The starting design was a 92-residue helical minibinder, modelled with its first two helices lying against a largely helical surface of a DNA alkylation repair enzyme from Lactobacillales. All structures and binding outcomes described here came from computation, and none was measured by experiment.

Target sequence: MDQLFATLSDFYQRPEREYQYAAIDLAVRNVRRFEFTDLQRTRPYLGVKQWWDSIDAWAKLYREYLKRHPDDFDRVAALFAGNDDFWLRRISLTLQLGFKERTKTDFLTHVIETDLQTDEFFIQKAIGWALRDYSKTNPQWVAAFIATHSLSKLAVREGSKYL

Starting binder sequence: NNIDDDEERKMLEKILEELFKEFKELRKIMRKYIFDEDPDDIYKVHKIFRKAFALLVLVLFFGDEGALKELLEAYEEFLKAFKKLKKKYEKN

The predicted pose of the binder on its target:
């Protein structure tokens, strides 16, 4: 683990974004060795050199951890909660991709309602992505959610693709 | 750690240079078309790129010779996928 975090530190100082992707992808490759304290050590990197490609790569680390440690959901979600940084809110929005019937719909509702009309493309796209993904499991819930919320046009378009 | 075979190291450094070059082109496509209605093929090629680059890091920076075959396969997969993506957005 210490070698992994040394690599993260080194690669995040490099100007080429490829190194940041590589460091994150190496962390994901080693997620089976992670404990919650290791996730806490990754948190400072989420505020640095942000773009959709690295943020989504980080989100995958937390999703893969939660698939192996489902009882840690609240602790992990708390890492991103109540944040002014919309990139961290994008992690919250995409945290449950692929969770299917394990999806905590009360949490999904909360994070979408927080950003319902936020004027940020990457947030509205993430809302749509989360709804589209969950619609593969529970299309009735997603249809009802869209019908009862004033979602952006982008979020509706993306979220209803499989309805 | 370091690769002992000079020819292998030179090949890997050349792959590194090509991946930097190809990624610059991929970023131009991503910047122009990522806001389109259906950029899924862009996301797919980006993911294949990241796999190839991470494997290169394992072999070149960490001496993981066991990853060499997977690296070469991922690199070829990226080149094929990116060639198709470039044709789609060239329109020629």
């Amino acid at each position: 683990m210490d070698q992994l975090f040394a690599t993260l530190s080194d690669f995040y100082q490099r100007p080429e974004r490829e190194y940041q992707y590589a460091a994150i992808d190496l962390a994901v490759r080693n997620v089976r060795r992670f404990e919650f304290t290791d996730l806490q050590r990754t948190r400072p990197y989420l505020g640095v050199k942000q773009w959709w490609d690295s943020i989504d790569a980080w989100a995958k680390l937390y999703r893969e951890y939660l698939k192996r440690h489902p009882d840690d959901f609240d602790r992990v979600a708390a890492l991103f909660a109540g944040n002014d940084d919309f990139w961290l809110r994008r992690i919250s929005l995409t945290l449950q991709l692929g969770f299917k019937e394990r999806t905590k719909t009360d949490f999904l509702t909360h994070v979408i309602e927080t950003d319902l009309q936020t004027d940020e493309f990457f947030i509205q796209k993430a809302i749509g992505w989360a709804l589209r993904d969950y619609s593969k499991t529970n299309p009735q819930w997603v249809a009802a959610f869209i019908a009862t919320h004033s979602l952006s046009k982008l979020a509706v378009r993306e979220g209803s693709k499989y309805l | 750690n370091n690769i002992d075979d000079d020819e292998e190291r030179k090949m890997l450094e050349k792959i590194l240079e090509e991946l930097f070059k190809e990624f610059k082109e991929l970023r131009k496509i991503m910047r122009k078309y990522i806001f389109d209605e259906d950029p899924d093929d862009i996301y797919k090629v980006h993911k294949i790129f990241r796999k190839a680059f991470a494997l290169l890091v394992l072999v070149l920076f960490f001496g993981d010779e066991g990853a060499l075959k997977e690296l070469l396969e991922a690199y070829e997969e990226f080149l094929k996928a990116f060639k198709k993506l470039k044709k789609k957005y060239e329109k020629n």

Binder Phe20, Phe23, Phe49 and Phe53 clustered around target Glu18 and its neighbours, while binder Arg50 formed a salt bridge with target Asp25. To one side, binder Met30, Ile34, Tyr43 and His46 surrounded target Trp52. To the other, binder Val57 and Phe61 met target Phe11. Each variant was compared with the parent sequence, meaning the best design at that point.

Mutating binder leucine 26 to lysine was predicted to diminish binding sharply. Leu26, in the first helix, had no stable contact with the target, yet the variant could not be placed on it reliably. The new charge may have disturbed the binder's own hydrophobic packing.

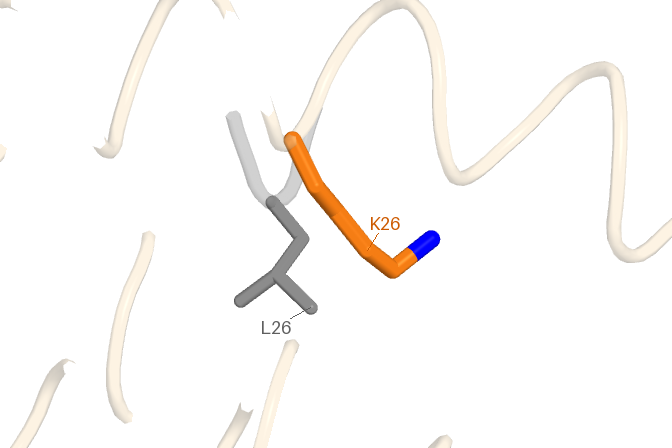
Binder leucine 26 to lysine, with the old side chain in gray and the new in orange; target residues, blue in other close-ups, are too distant to appear. Here and below, any dashes link polar atoms that lie close in one sampled model; the text counts only contacts that most of the models share.

Changing binder phenylalanine 23 to tryptophan gave a variant far inferior by the score. The larger ring kept the contacts with target Glu18 and Tyr21 and added Arg17, and binder Glu37 gained a salt bridge to target Arg157. These gains did not explain the loss, although the indole may have been too bulky to sit comfortably.

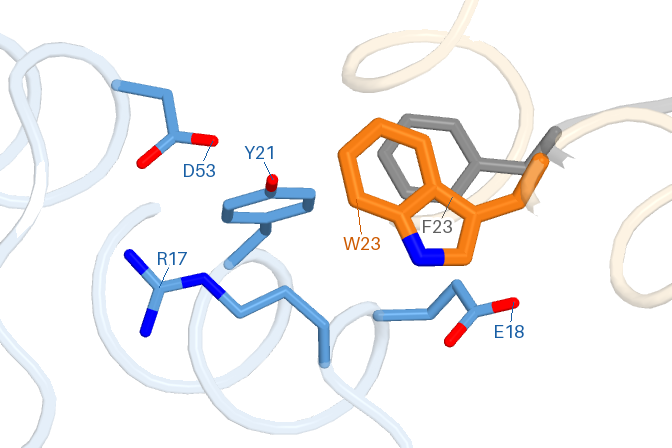
Binder phenylalanine 23 to tryptophan, beside target Arg17, Glu18, Tyr21 and Asp53.

Replacing binder glutamate 37 with aspartate left predicted binding about the same. The loop glutamate had only grazed target Arg157 and Glu158, whereas aspartate formed a salt bridge with Arg157. Ion pairs exposed to water often contribute little, which may have applied here. The mutation was not kept.

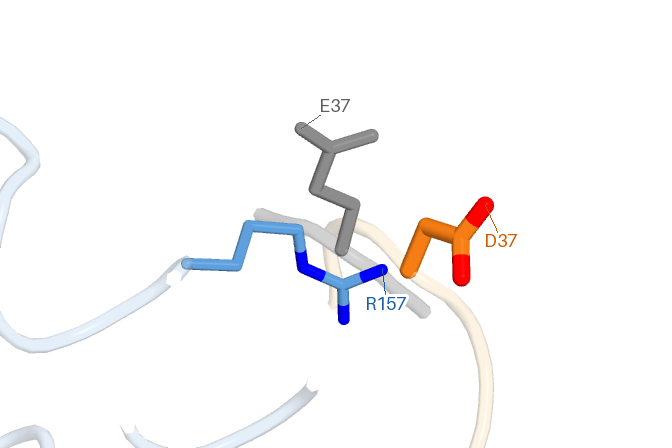
Binder glutamate 37 to aspartate, with target Arg157.

Binder leucine 16 to histidine was inferior by the score. Both side chains made only marginal contact with target Tyr19 from the first helix, so the interface offered no clear explanation.

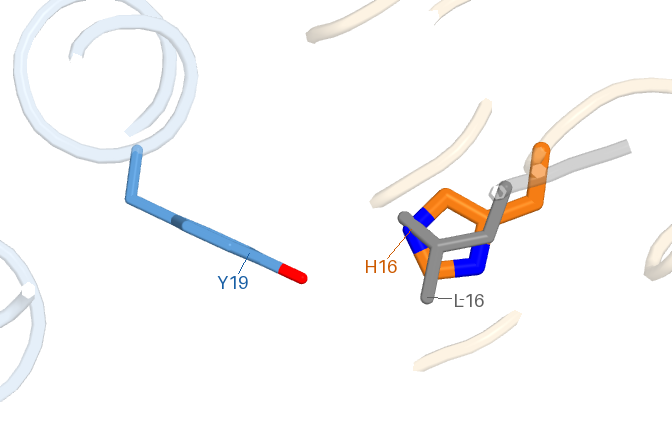
Binder leucine 16 to histidine, near target Tyr19.

Mutation of binder phenylalanine 53 to isoleucine was predicted to diminish binding greatly. From the second helix, the ring had spanned target Glu18, Tyr19 and Ala22, but isoleucine reached only Glu18. Although new contacts appeared elsewhere, binder Phe20 lost target Tyr19, binder Leu58 lost target Leu26, and the salt bridge to target Asp25 broke. The ring therefore probably helped seat the surrounding interface in a way that a shorter, branched side chain could not.

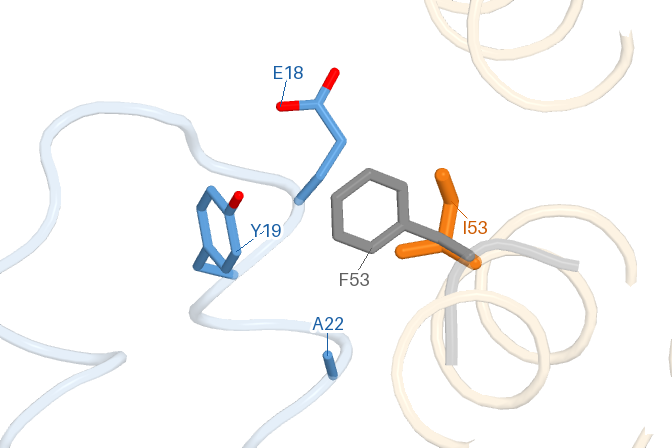
Binder phenylalanine 53 to isoleucine, facing target Glu18, Tyr19 and Ala22.

A variant combining binder glutamate 37 to histidine, histidine 46 to isoleucine and arginine 50 to isoleucine was far inferior by the score. No dependable bound arrangement emerged. His46 had rested against target Tyr21, Trp52 and Asp53, and Arg50 had paired with Asp25. Placing nonpolar groups opposite those acids was a plausible cost, but the individual effects could not be separated.

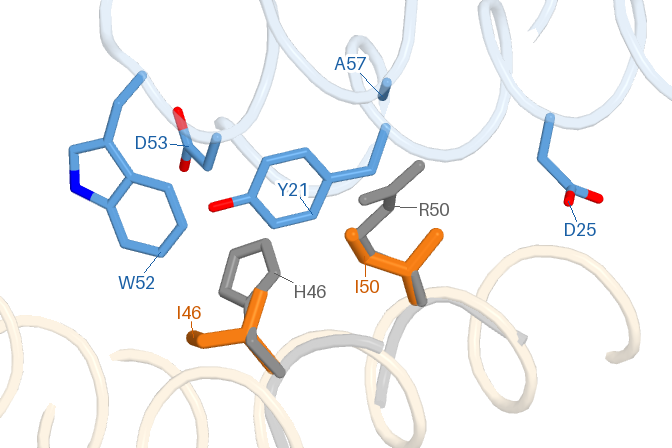
Binder arginine 50 and histidine 46, each changed to isoleucine, with target Tyr21, Asp25, Trp52, Asp53 and Ala57.

Together, binder arginine 27 to serine, arginine 50 to leucine and leucine 58 to tryptophan were predicted to diminish binding severely. The binder's position again became uncertain. Arg27 had made no lasting contact, but Leu58 had lain against target Leu26 and Arg29. Crowding there, or removal of the charge facing target Asp25, could have contributed.

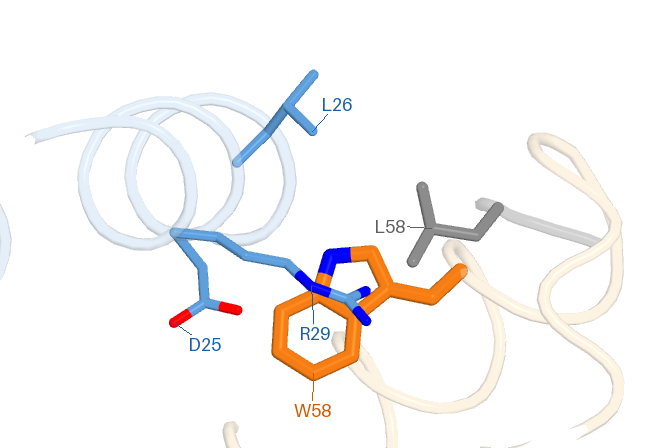
Binder leucine 58 to tryptophan, beside target Asp25, Leu26 and Arg29.

Binder arginine 31 to lysine was superior by the score and entered the parent sequence. The mutation preserved the positive charge on the first helix. Neither residue engaged the target consistently in this comparison, so the contacts left the gain unexplained.

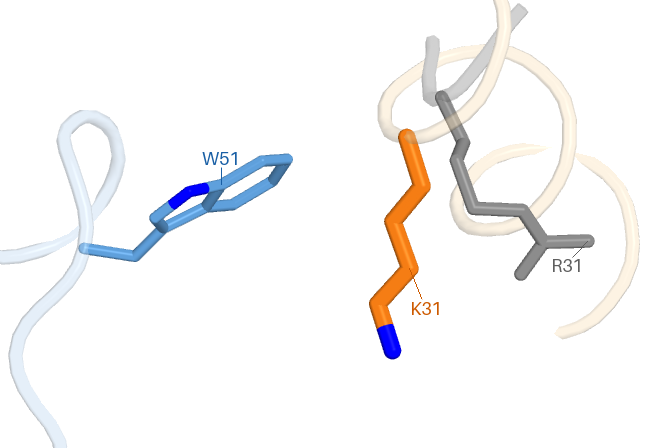
Binder arginine 31 to lysine, near target Trp51.

Combining binder phenylalanine 35 to tryptophan, arginine 50 to threonine and phenylalanine 61 to serine produced a variant far inferior by the score, with no well-defined complex. It enlarged the ring beside target Phe121 and Phe122, removed the partner of Asp25, and took away the ring covering Phe11 and Tyr19. Any of these changes could have been responsible.

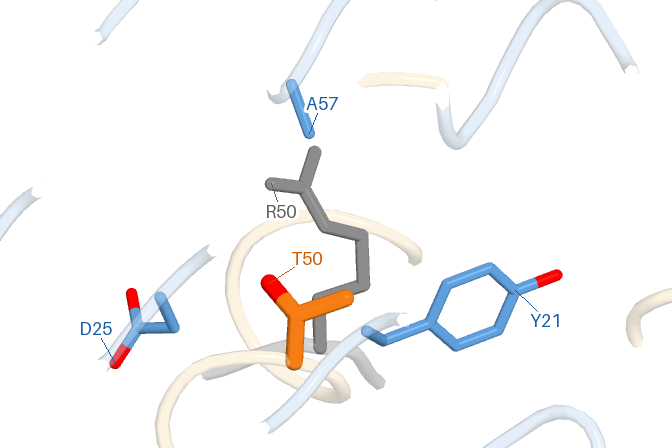
Binder arginine 50 to threonine, with target Tyr21, Asp25 and Ala57.

On its own, binder histidine 46 to lysine was predicted to diminish binding steeply. In the parent sequence, histidine hydrogen-bonded to target Tyr21 and nestled against Trp52 and Asp53, whereas the lysine variant had no reliable placement. A flexible cation apparently could not replace the compact polar ring, even next to an aspartate.

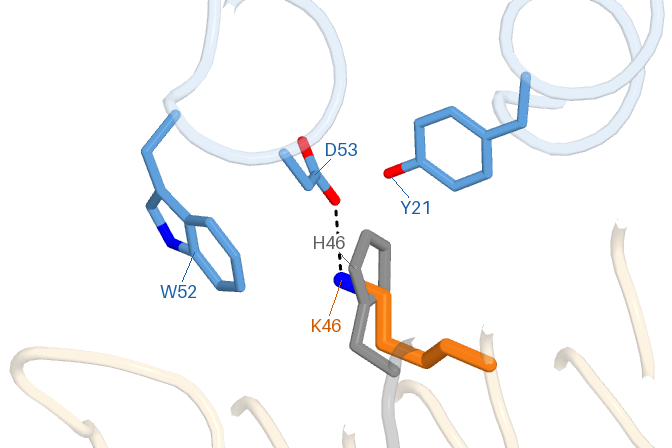
Binder histidine 46 to lysine, among target Tyr21, Trp52 and Asp53.

The variant carrying binder arginine 27 to threonine, isoleucine 34 to leucine and valine 57 to glutamine was far inferior by the score. Its binding mode was unresolved, despite the removal of a positive charge close to target Arg17. Altered shape at position 34 against target Trp52, or a polar amide at position 57 against target Phe11, may have outweighed any relief of repulsion.

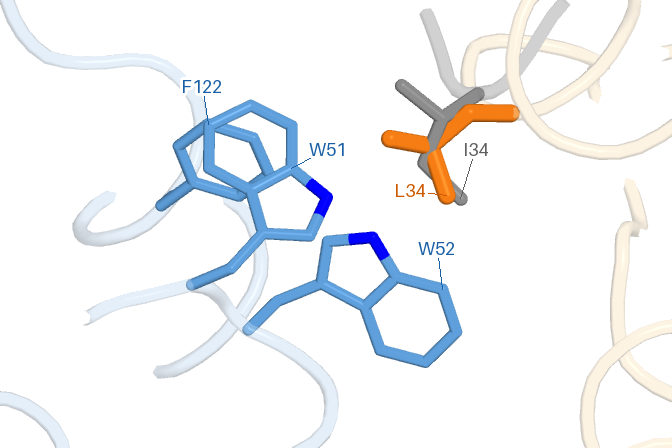
Binder isoleucine 34 to leucine, with target Trp51, Trp52 and Phe122.

Changing binder phenylalanine 35 to glutamate was predicted to boost binding, and the mutation was carried forward with Lys31. This loop position kept its contact with target Phe121 but gave up Phe122. Meanwhile, binder Ile34 gained target Trp51 and binder Phe23 gained target Arg17. The glutamate formed no salt bridge, so the benefit may have come from the loop settling differently.

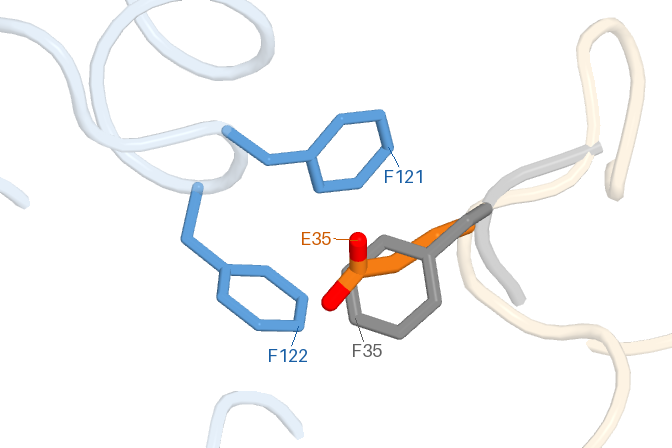
Binder phenylalanine 35 to glutamate, beside target Phe121 and Phe122.

Binder lysine 47 to aspartate was roughly equivalent by the score and was not retained. Neither side chain held a contact with the target, which probably explained why this second-helix position tolerated a charge reversal.

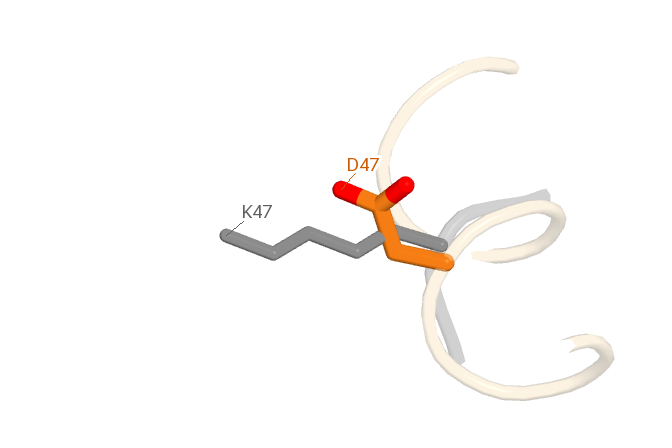
Binder lysine 47 to aspartate, with no target residue near enough to draw.

Jointly, binder leucine 16 to glutamine, phenylalanine 23 to glycine and glutamate 77 to lysine were predicted to boost binding, and all three joined the parent sequence. Gln16 only brushed target Tyr19, as leucine had, and position 77 in the third helix stayed out of contact. Gly23 gave up the ring's packing against target Arg17, Glu18 and Tyr21, and binder His46 lost its hydrogen bond to Tyr21. However, binder Arg27 exchanged a like-charge approach to target Arg17 for a salt bridge with Glu18. Removing the ring may have opened room for that pairing, although no variant tested the glycine alone.

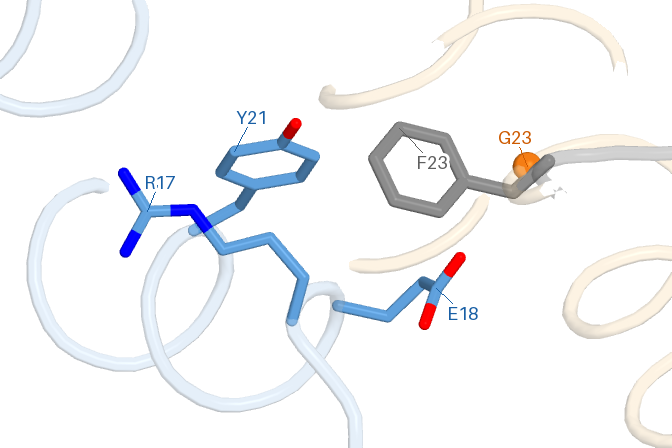
Binder phenylalanine 23 to glycine, facing target Arg17, Glu18 and Tyr21.

A variant with binder isoleucine 34 to proline, tyrosine 43 to histidine and phenylalanine 62 to tyrosine was inferior by the score. Ile34 had touched target Trp51, Trp52 and Phe122, whereas proline met only Phe121. His43 kept target Trp52, and Tyr62 traded contact with target Leu26 for a hydrogen bond to Thr7. Binder His46 also lost target Trp52, and binder Arg50 lost target Ala57. Thinner packing around the tryptophans was a likely cause, though it was not isolated.

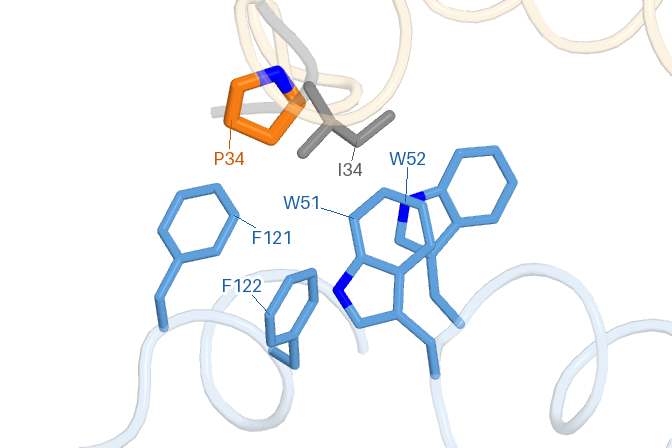
Binder isoleucine 34 to proline, with target Trp51, Trp52, Phe121 and Phe122.

Introducing binder phenylalanine 20 to tryptophan, aspartate 36 to phenylalanine and arginine 50 to phenylalanine left predicted binding essentially unchanged, and the parent sequence stood. Trp20 still contacted target Glu16, Glu18 and Tyr19, and position 36 still scarcely reached Lys125. Phe50 could not form the salt bridge but lay against target Tyr21, Asp25 and Ala57. Binder Ala54 and Val57 gained target Asp25 and Ala22, respectively, while binder His46 lost Asp53. The salt bridge thus appeared dispensable in this combination, perhaps because packing compensated.

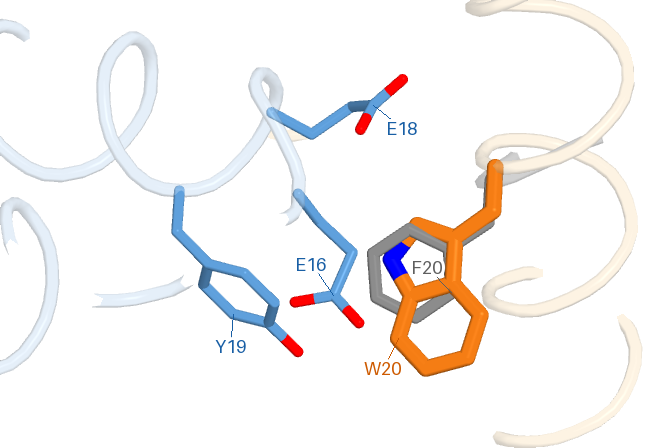
Binder phenylalanine 20 to tryptophan, beside target Glu16, Glu18 and Tyr19.

The best design overall carried Gln16, Gly23, Lys31, Glu35 and Lys77. It was far superior to the starting design by the score, and its interface was predicted with confidence.

Final binder sequence: NNIDDDEERKMLEKIQEELFKEGKELRKIMKKYIEDEDPDDIYKVHKIFRKAFALLVLVLFFGDEGALKELLEAYEKFLKAFKKLKKKYEKN

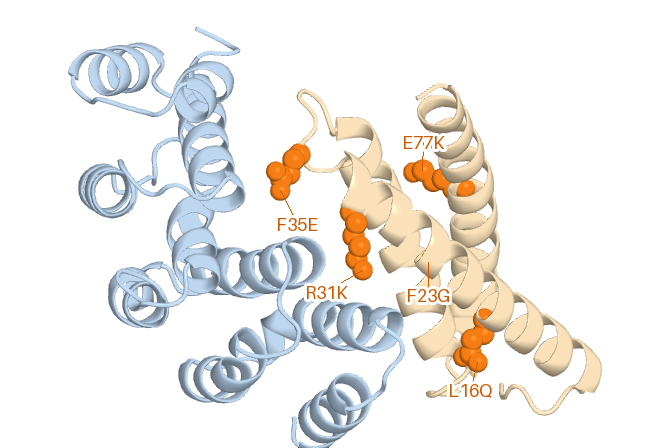
The final complex, with the target in pale blue, the binder in pale orange and side chains that differ from the start as orange spheres.

The predictions favored a binder with aromatic rings at positions 20, 49 and 53 around target Glu18 and the nearby tyrosines, with the clearest evidence for Phe53. They also favored histidine at position 46 against target Tyr21, Trp52 and Asp53. Binder Met30, Ile34 and Tyr43 covered the target's tryptophan pair, and binder Val57 and Phe61 covered target Phe11, although none was tested singly. Binder position 50 accommodated arginine or, in one combination, phenylalanine, while smaller residues there appeared only in much poorer combined variants. Lysine was preferred at position 31, where it contacted target Trp51 in the final model, and glutamate at position 35. A minimal residue at position 23 accompanied a favorable pairing of binder Arg27 with target Glu18. The predictions argued against tryptophan at binder position 23, isoleucine at 53, histidine at 16, and lysine at 26 or 46.